The target was human anterior gradient protein 3.

Target sequence: IAIKKEKRPPQTLSRGWGDDITWVQTYEEGLFYAQKSKKPLMVIHHLEDCQYSQALKKVFAQNEEIQEMAQNKFIMLNLMHETTDKNLSPDGQYVPRIMFVDPSLTVRADIAGRYSNRLYTYEPRDLPLLIENMKKALRLIQSEL

Starting minibinder sequence: MFRELIRLIREFVESPEDARMVVRVIRRYRREGFSRFEVISTAYRMLNVMENRRGMREVLRRFMSRREEREMFRRYRLSPQ

This is the structural model for those sequences.
């Protein structure tokens, strides 16, 4: 089932992270939207066969505060692969990984989770921290205006 | 390769930097196997975020049927302008 790739509809590919969010489909598109709208870009790297990605996805999609912020205040991108972009993987490769990018197109590596060996991952119990980090991404933009 | 779409982007997007970005996204979508409809819809959405209404109208006029236009608006939750 998973080995053949059909053409996919771009907008309906929430991949389980929340169908009410408008998802962009490429990093370049995300950067463009973030710059023009002056909203931060939130980039989620995940894999379908990763149990940690799946566990985080379920609670992310069910959390109303996260969904509201993602819908209204962020440009949202989910990529179903590990990244090879050093700016998005400063501490190595793993999923799930959540990074924030400023409207100035600066990757916010300073916004990290709680695990010293995987700075940008979150577990389901870490949603309060993810919410705070989403708010931090928004606050940093306002302080720079 | 969507030469005509790329020409439209270069014609209606005044900033060369912005035009290059849109062209890169169009080419990336093509490489990744997105359909003609999805590539054109992406160009429209990028013009929309730029508030480039002339470009938006020309994409609809040159590249989309009425059925495709309605489908794009429904699929991507767009308002007619």
């Amino acid at each position: 089932i998973a080995i053949k790739k059909e053409k996919r509809p771009p907008q309906t590919l929430s991949r389980g992270w929340g169908d009410d969010i408008t998802w962009v489909q490429t990093y370049e598109e995300g950067l463009f939207y973030a710059q023009k709208s002056k909203k931060p870009l939130m980039v989620i790297h995940h894999l379908e066969d990763c149990q940690y990605s799946q566990a985080l996805k379920k609670v992310f999609a069910q959390n109303e505060e996260i969904q509201e912020m993602a819908q209204n205040k962020f440009i949202m991108l989910n990529l179903m692969h590990e990244t090879t972009d050093k700016n998005l993987s400063p501490d190595g490769q793993y999923v799930p990984r959540i990074m924030f990018v400023d409207p100035s197109l600066t990757v916010r590596a300073d916004i990290a989770g709680r695990y010293s060996n995987r700075l940008y991952t979150y577990e389901p119990r870490d949603l309060p921290l993810l919410i705070e980090n989403m708010k931090k991404a928004l606050r940093l933009i306002q302080s720079e205006l | 390769m969507f030469r005509e779409l790329i020409r439209l982007i270069r014609e209606f997007v005044e900033s060369p930097e912005d035009a290059r970005m849109v062209v890169r996204v169009i080419r990336r979508y093509r490489r990744e196997g997105f359909s003609r409809f999805e590539v054109i819809s992406t160009a429209y959405r990028m013009l929309n975020v730029m508030e480039n209404r002339r470009g938006m109208r020309e994409v609809l006029r040159r590249f989309m049927s009425r059925r495709e236009e309605r489908e794009m608006f429904r699929r991507y939750r767009l308002s007619p302008q």

The structures and binding effects described here, however plausible, were computed rather than measured.

Round 1 made the substitution G55A in the binder's fourth helix, where the glycine had no lasting contact with the target. Predicted binding was probably reduced, and the starting design remained the incumbent. The variant could not be placed reliably on the target, a result the contacts did not explain.

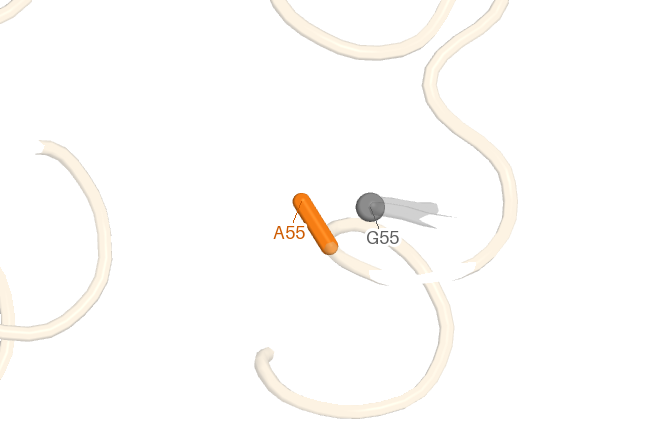
G55A, with the old residue in gray and the new in orange; target residues, otherwise blue, are too distant to be drawn. Throughout, dashed lines are the polar contacts of just the one model drawn; the text goes by what most predictions agree on, which may be fewer bonds.

Round 2 paired Y76I in helix 5 with R77H in the adjoining loop. Y76 had grazed target Q11, and R77 had hydrogen-bonded to the backbone of target D20. The pair came out behind in the prediction and was dropped. No dependable binding mode emerged. Histidine may have been too short to reach the backbone, though either substitution could have been responsible.

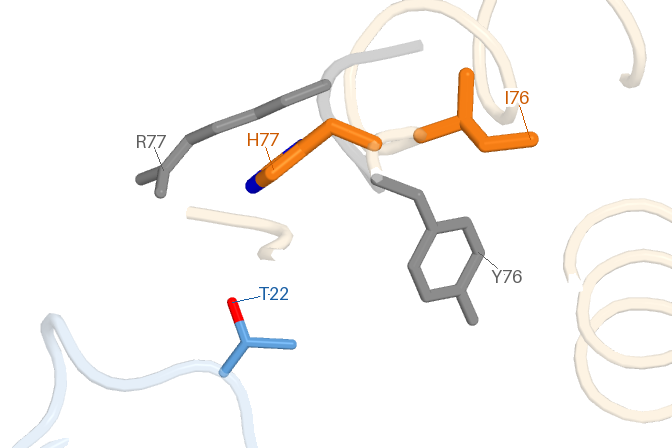
Y76I and R77H near target T22, with the old binder laid onto the new pose.

Round 3 tried R77G alone, removing the side chain that bonded to the target's D20 backbone. This was predicted to diminish binding and was not kept. The binder's placement became uncertain, suggesting that the arginine helped tether it or that glycine loosened the loop.

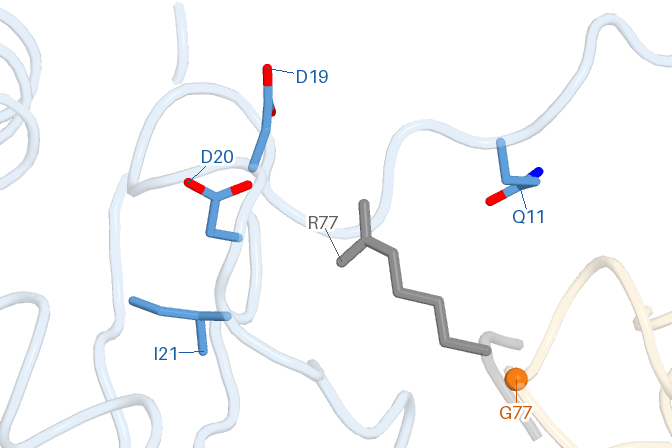
R77G with target Q11, D19, D20 and I21.

Round 4 introduced E38L in helix 3, where the glutamate had brushed target R8, P9 and P10. Predicted binding was improved, and the variant became the incumbent. L38 lightly touched target L13, while binder Y76 gained packing against target T22. A nonpolar residue may have suited these proline and leucine neighbours better than a charge, although direct contact stayed marginal.

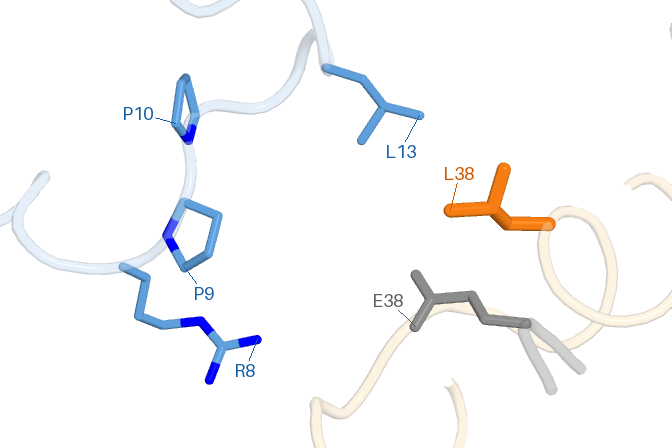
E38L with target R8, P9, P10 and L13.

Round 5 combined Y29R in helix 2 with R77G. Y29 had rested against target Q25 and E29, hydrogen-bonding to the latter, and R77 now bonded to target Q71 as well as the D20 backbone. The variant came out far behind in the prediction and was discarded. It had no clear docking position, perhaps because it gave up two attachment points at once.

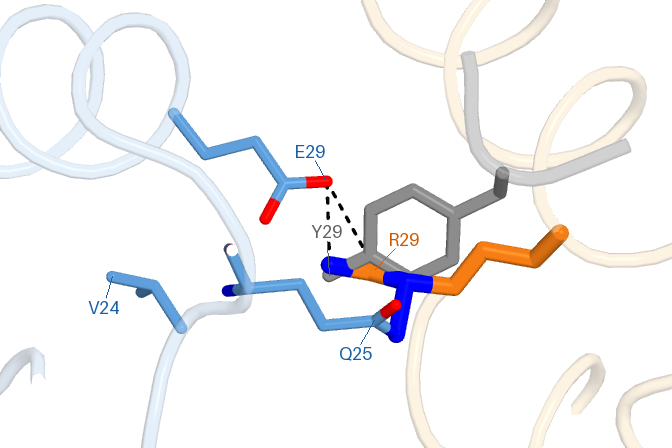
Y29R with target V24, Q25 and E29.

Round 6 made T42A in helix 3 together with R77G. T42 had skimmed target E29 and Y33, while R77 held its bonds to target D20 and Q71. Predicted binding was greatly reduced, so the incumbent stayed. No trustworthy arrangement was found, and this round alone could not divide the cost between the substitutions.

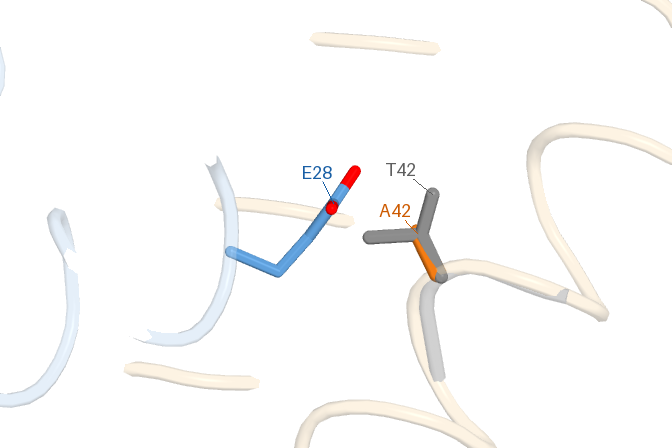
T42A near target E28, with the old binder laid onto the new pose.

Round 7 placed F34T in the loop between helices 2 and 3, where the phenylalanine had lain against target Q25. The substitution was predicted to diminish binding and was set aside. The complex was poorly defined, possibly because a small, polar threonine could not replace the ring's broad surface.

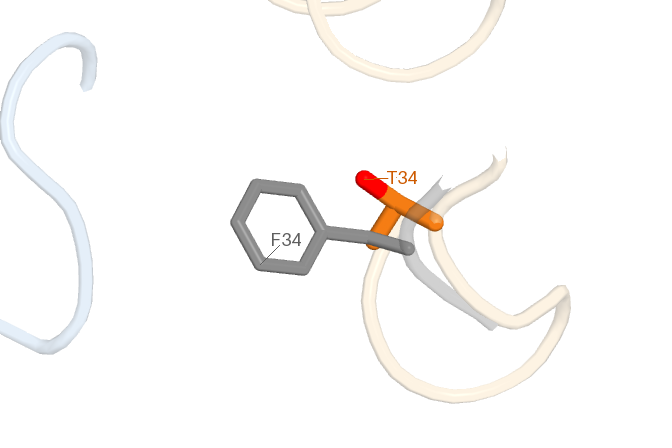
F34T, with the old binder laid onto the new pose and no target residue near enough to draw.

Round 8 tested Y29N, replacing the tyrosine that packed against target Q25 and E29 and hydrogen-bonded to that glutamate. Predicted binding fell sharply, and the tyrosine was retained. The variant found no convincing fit. Asparagine can donate hydrogen bonds, but it presumably lacked the reach and flat packing face needed here.

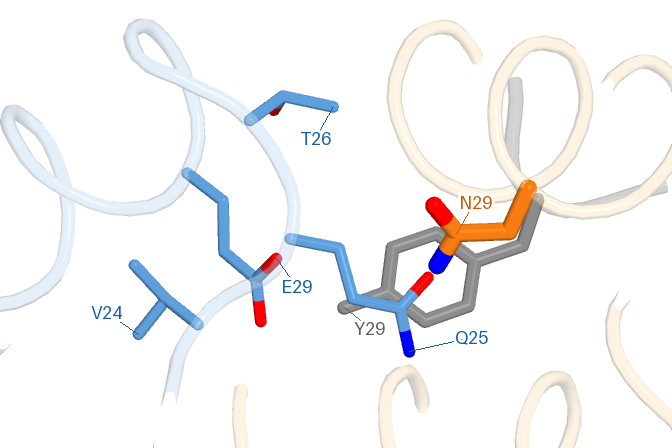
Y29N with target V24, Q25, T26 and E29.

Round 9 joined R24K in helix 2 with M46I in helix 3. R24 had only just reached target E28, whereas M46 had nestled against target F32 and Y33. The pair was predicted to diminish binding greatly and was rejected. The new contacts could not be assigned with confidence. Branched isoleucine may have fitted the aromatic rings less well than flexible methionine, but its effect was not isolated.

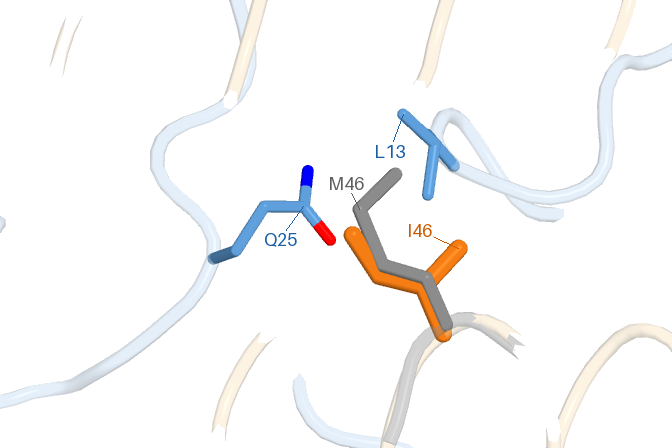
M46I with target L13 and Q25, the old binder laid onto the new pose.

Round 10 made R24N, shortening the residue that grazed target E28. The variant probably came out behind in the prediction and was not adopted. N24 still grazed that glutamate. Binder Y29 gained a hydrogen bond to the target's Q25 backbone, and binder E32 and F34 engaged target R8. However, binder R45 and V49 lost packing against target Y33 and S37, respectively, which may have outweighed those gains.

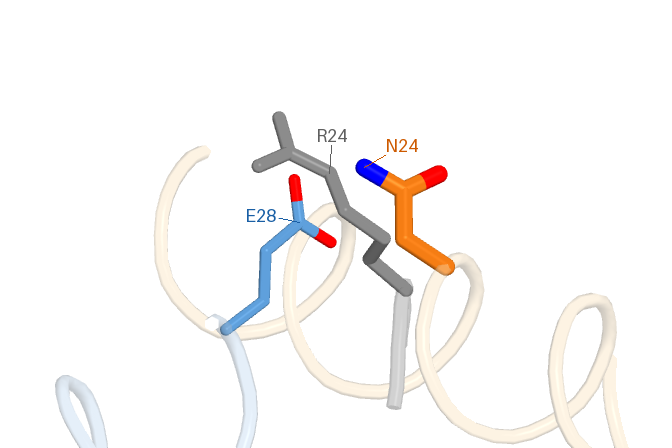
R24N with target E28.

Round 11 put V49Y into helix 3, where the valine had sat against target F32, K36 and S37. Predicted binding was reduced, leaving the incumbent in place. The binder had no reliable position, and the much larger tyrosine plausibly crowded a site that valine already filled.

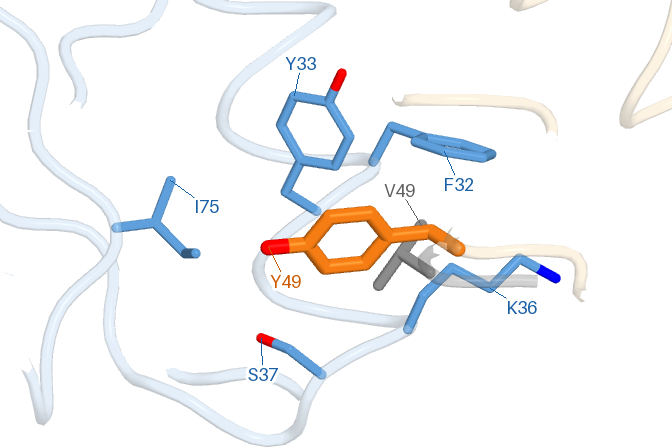
V49Y with target F32, Y33, K36, S37 and I75.

Round 12 applied R77G alone to the L38 incumbent, whose arginine bonded to target D20 and Q71. It came out behind in the prediction and was dropped. G77 made no persistent contact, and binder V49 lost its packing against target S37, although the backbone of binder M46 gained a hydrogen bond to target Y33. Losing the arginine's bonds was the likely cost. The larger setbacks in rounds 5 and 6 suggested that Y29R and T42A had each added a penalty.

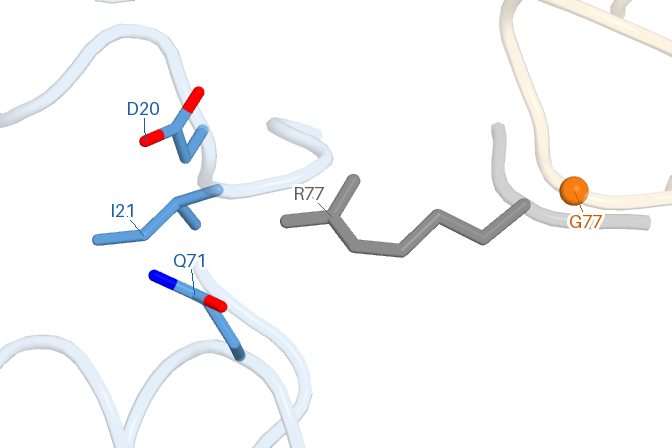
R77G with target D20, I21 and Q71.

Round 13 tried F34L at the loop position that leaned on target Q25. Predicted binding was greatly reduced, and phenylalanine stayed. No well-defined complex resulted. Since both leucine and threonine fell short, the flat aromatic ring seemed to matter more than hydrophobicity alone.

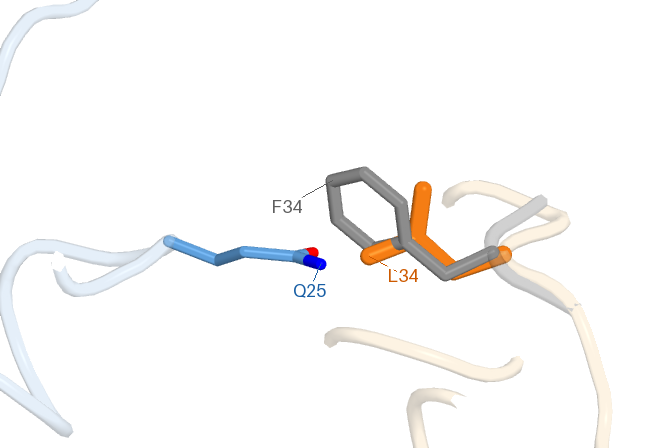
F34L near target Q25, with the old binder laid onto the new pose.

Round 14 made L38M in helix 3, where the leucine had lightly touched target L13. This was predicted to boost binding and was carried forward. M38 had no stable contact with the target, so the contacts left the gain unexplained.

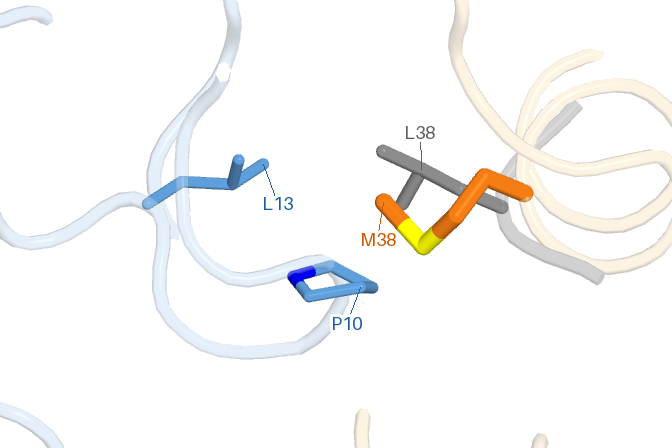
L38M with target P10 and L13.

Round 15 brought together R28E in helix 2 and T42G in helix 3. R28 had packed against target T26, and T42 had brushed target E29 and Y33. The pair came out far ahead in the prediction and became the incumbent. Binder E28 lay against target T26 and E28, hydrogen-bonding to the threonine and to the glutamate's backbone, while G42 made no lasting contact.

The binder also shifted. Its M21, V22 and V25 gained packing against target Q35, F32 and E28, respectively, while its Y29 lost packing against target Q25 and E29, and its F34 against target L13. Target T26 sat just before a helix, and the exposed backbone NH groups at a helix's start welcome a carboxylate, so the new glutamate probably acted as a cap. Glycine may have made room for the shift, but its contribution was not separated.

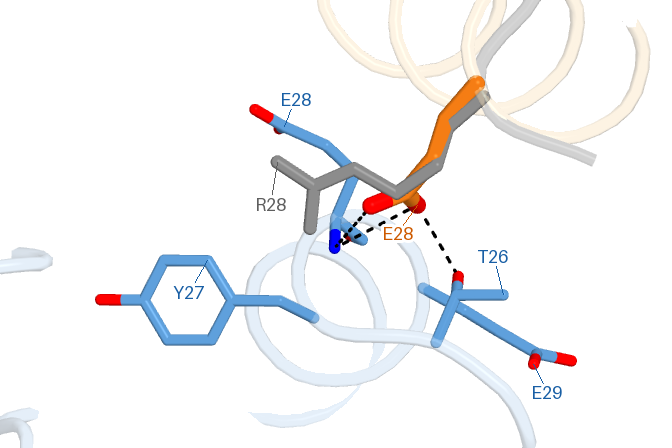
R28E with target T26, Y27, E28 and E29, the old binder laid onto the new pose.

Round 16 introduced V25Q in helix 2, where the valine had pressed against target E28 and E29. The substitution was predicted to diminish binding severely and was discarded. The variant could not be docked with confidence. Despite its acidic neighbours, this position apparently offered a tight space better suited to a compact, nonpolar side chain.

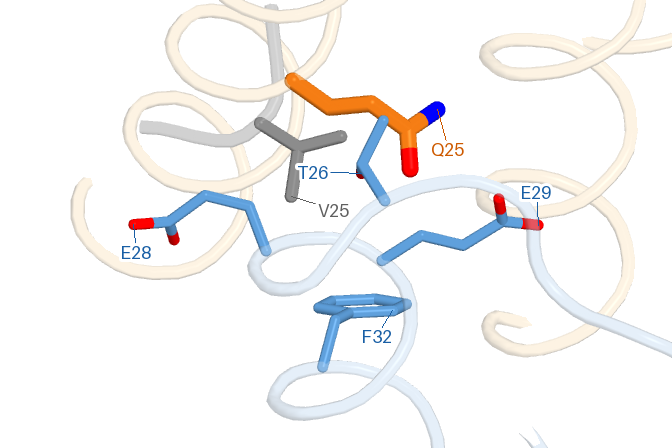
V25Q with target T26, E28, E29 and F32.

Round 17 made E28R in the binder while keeping G42, replacing the glutamate that bonded to target T26 and the target's E28 backbone. Predicted binding was greatly reduced, and the incumbent stood. R28 packed against both residues and formed a salt bridge with target E28, but those hydrogen bonds disappeared and the binder moved. Its Y29 regained packing against target Q25 and E29 and bonded to Q25, while its R24 lost packing and a salt bridge with target E28, and its V49 left target F32. The reversal showed that the glutamate mattered with G42 present, probably because capping the helix was worth more than a salt bridge from this position.

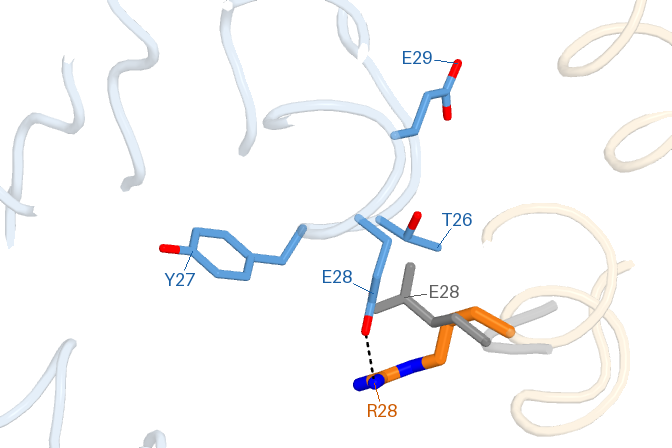
Binder E28R with target T26, Y27, E28 and E29.

The best design overall came from round 15. It carried R28E, E38M and T42G relative to the starting design and came out far ahead of it in the prediction, with a confidently modelled interface.

Final sequence: MFRELIRLIREFVESPEDARMVVRVIREYRREGFSRFMVISGAYRMLNVMENRRGMREVLRRFMSRREEREMFRRYRLSPQ

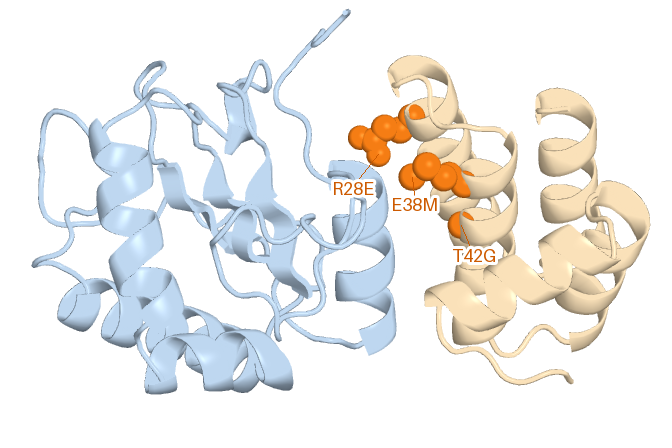
The whole final complex, with the target in pale blue, the binder in pale orange and side chains that differ from the start as orange spheres.

Against this target, the predictions favored a glutamate at binder position 28 to meet target T26 and the start of the following helix. They also favored nonpolar cover for target F32 and its neighbours, supplied by binder M21, V22, M46, V49 and M50, with compact V25 against target E28 and E29. Aromatic residues suited binder positions 29 and 34: Y29 hydrogen-bonded to target E29, F34 lay against target Q25, and both packed against target T26. Binder D18 and R24 added salt bridges to target K36 and E28, respectively.

Outside the final contacts, the predictions favored methionine at binder position 38 and keeping R77, while G42 was accepted without demonstrated benefit of its own. They argued against bulkier, more polar residues at binder positions 25 and 49, against removing the rings at 29 and 34, and against arginine at 28, however inviting the target's nearby acidic side chains looked.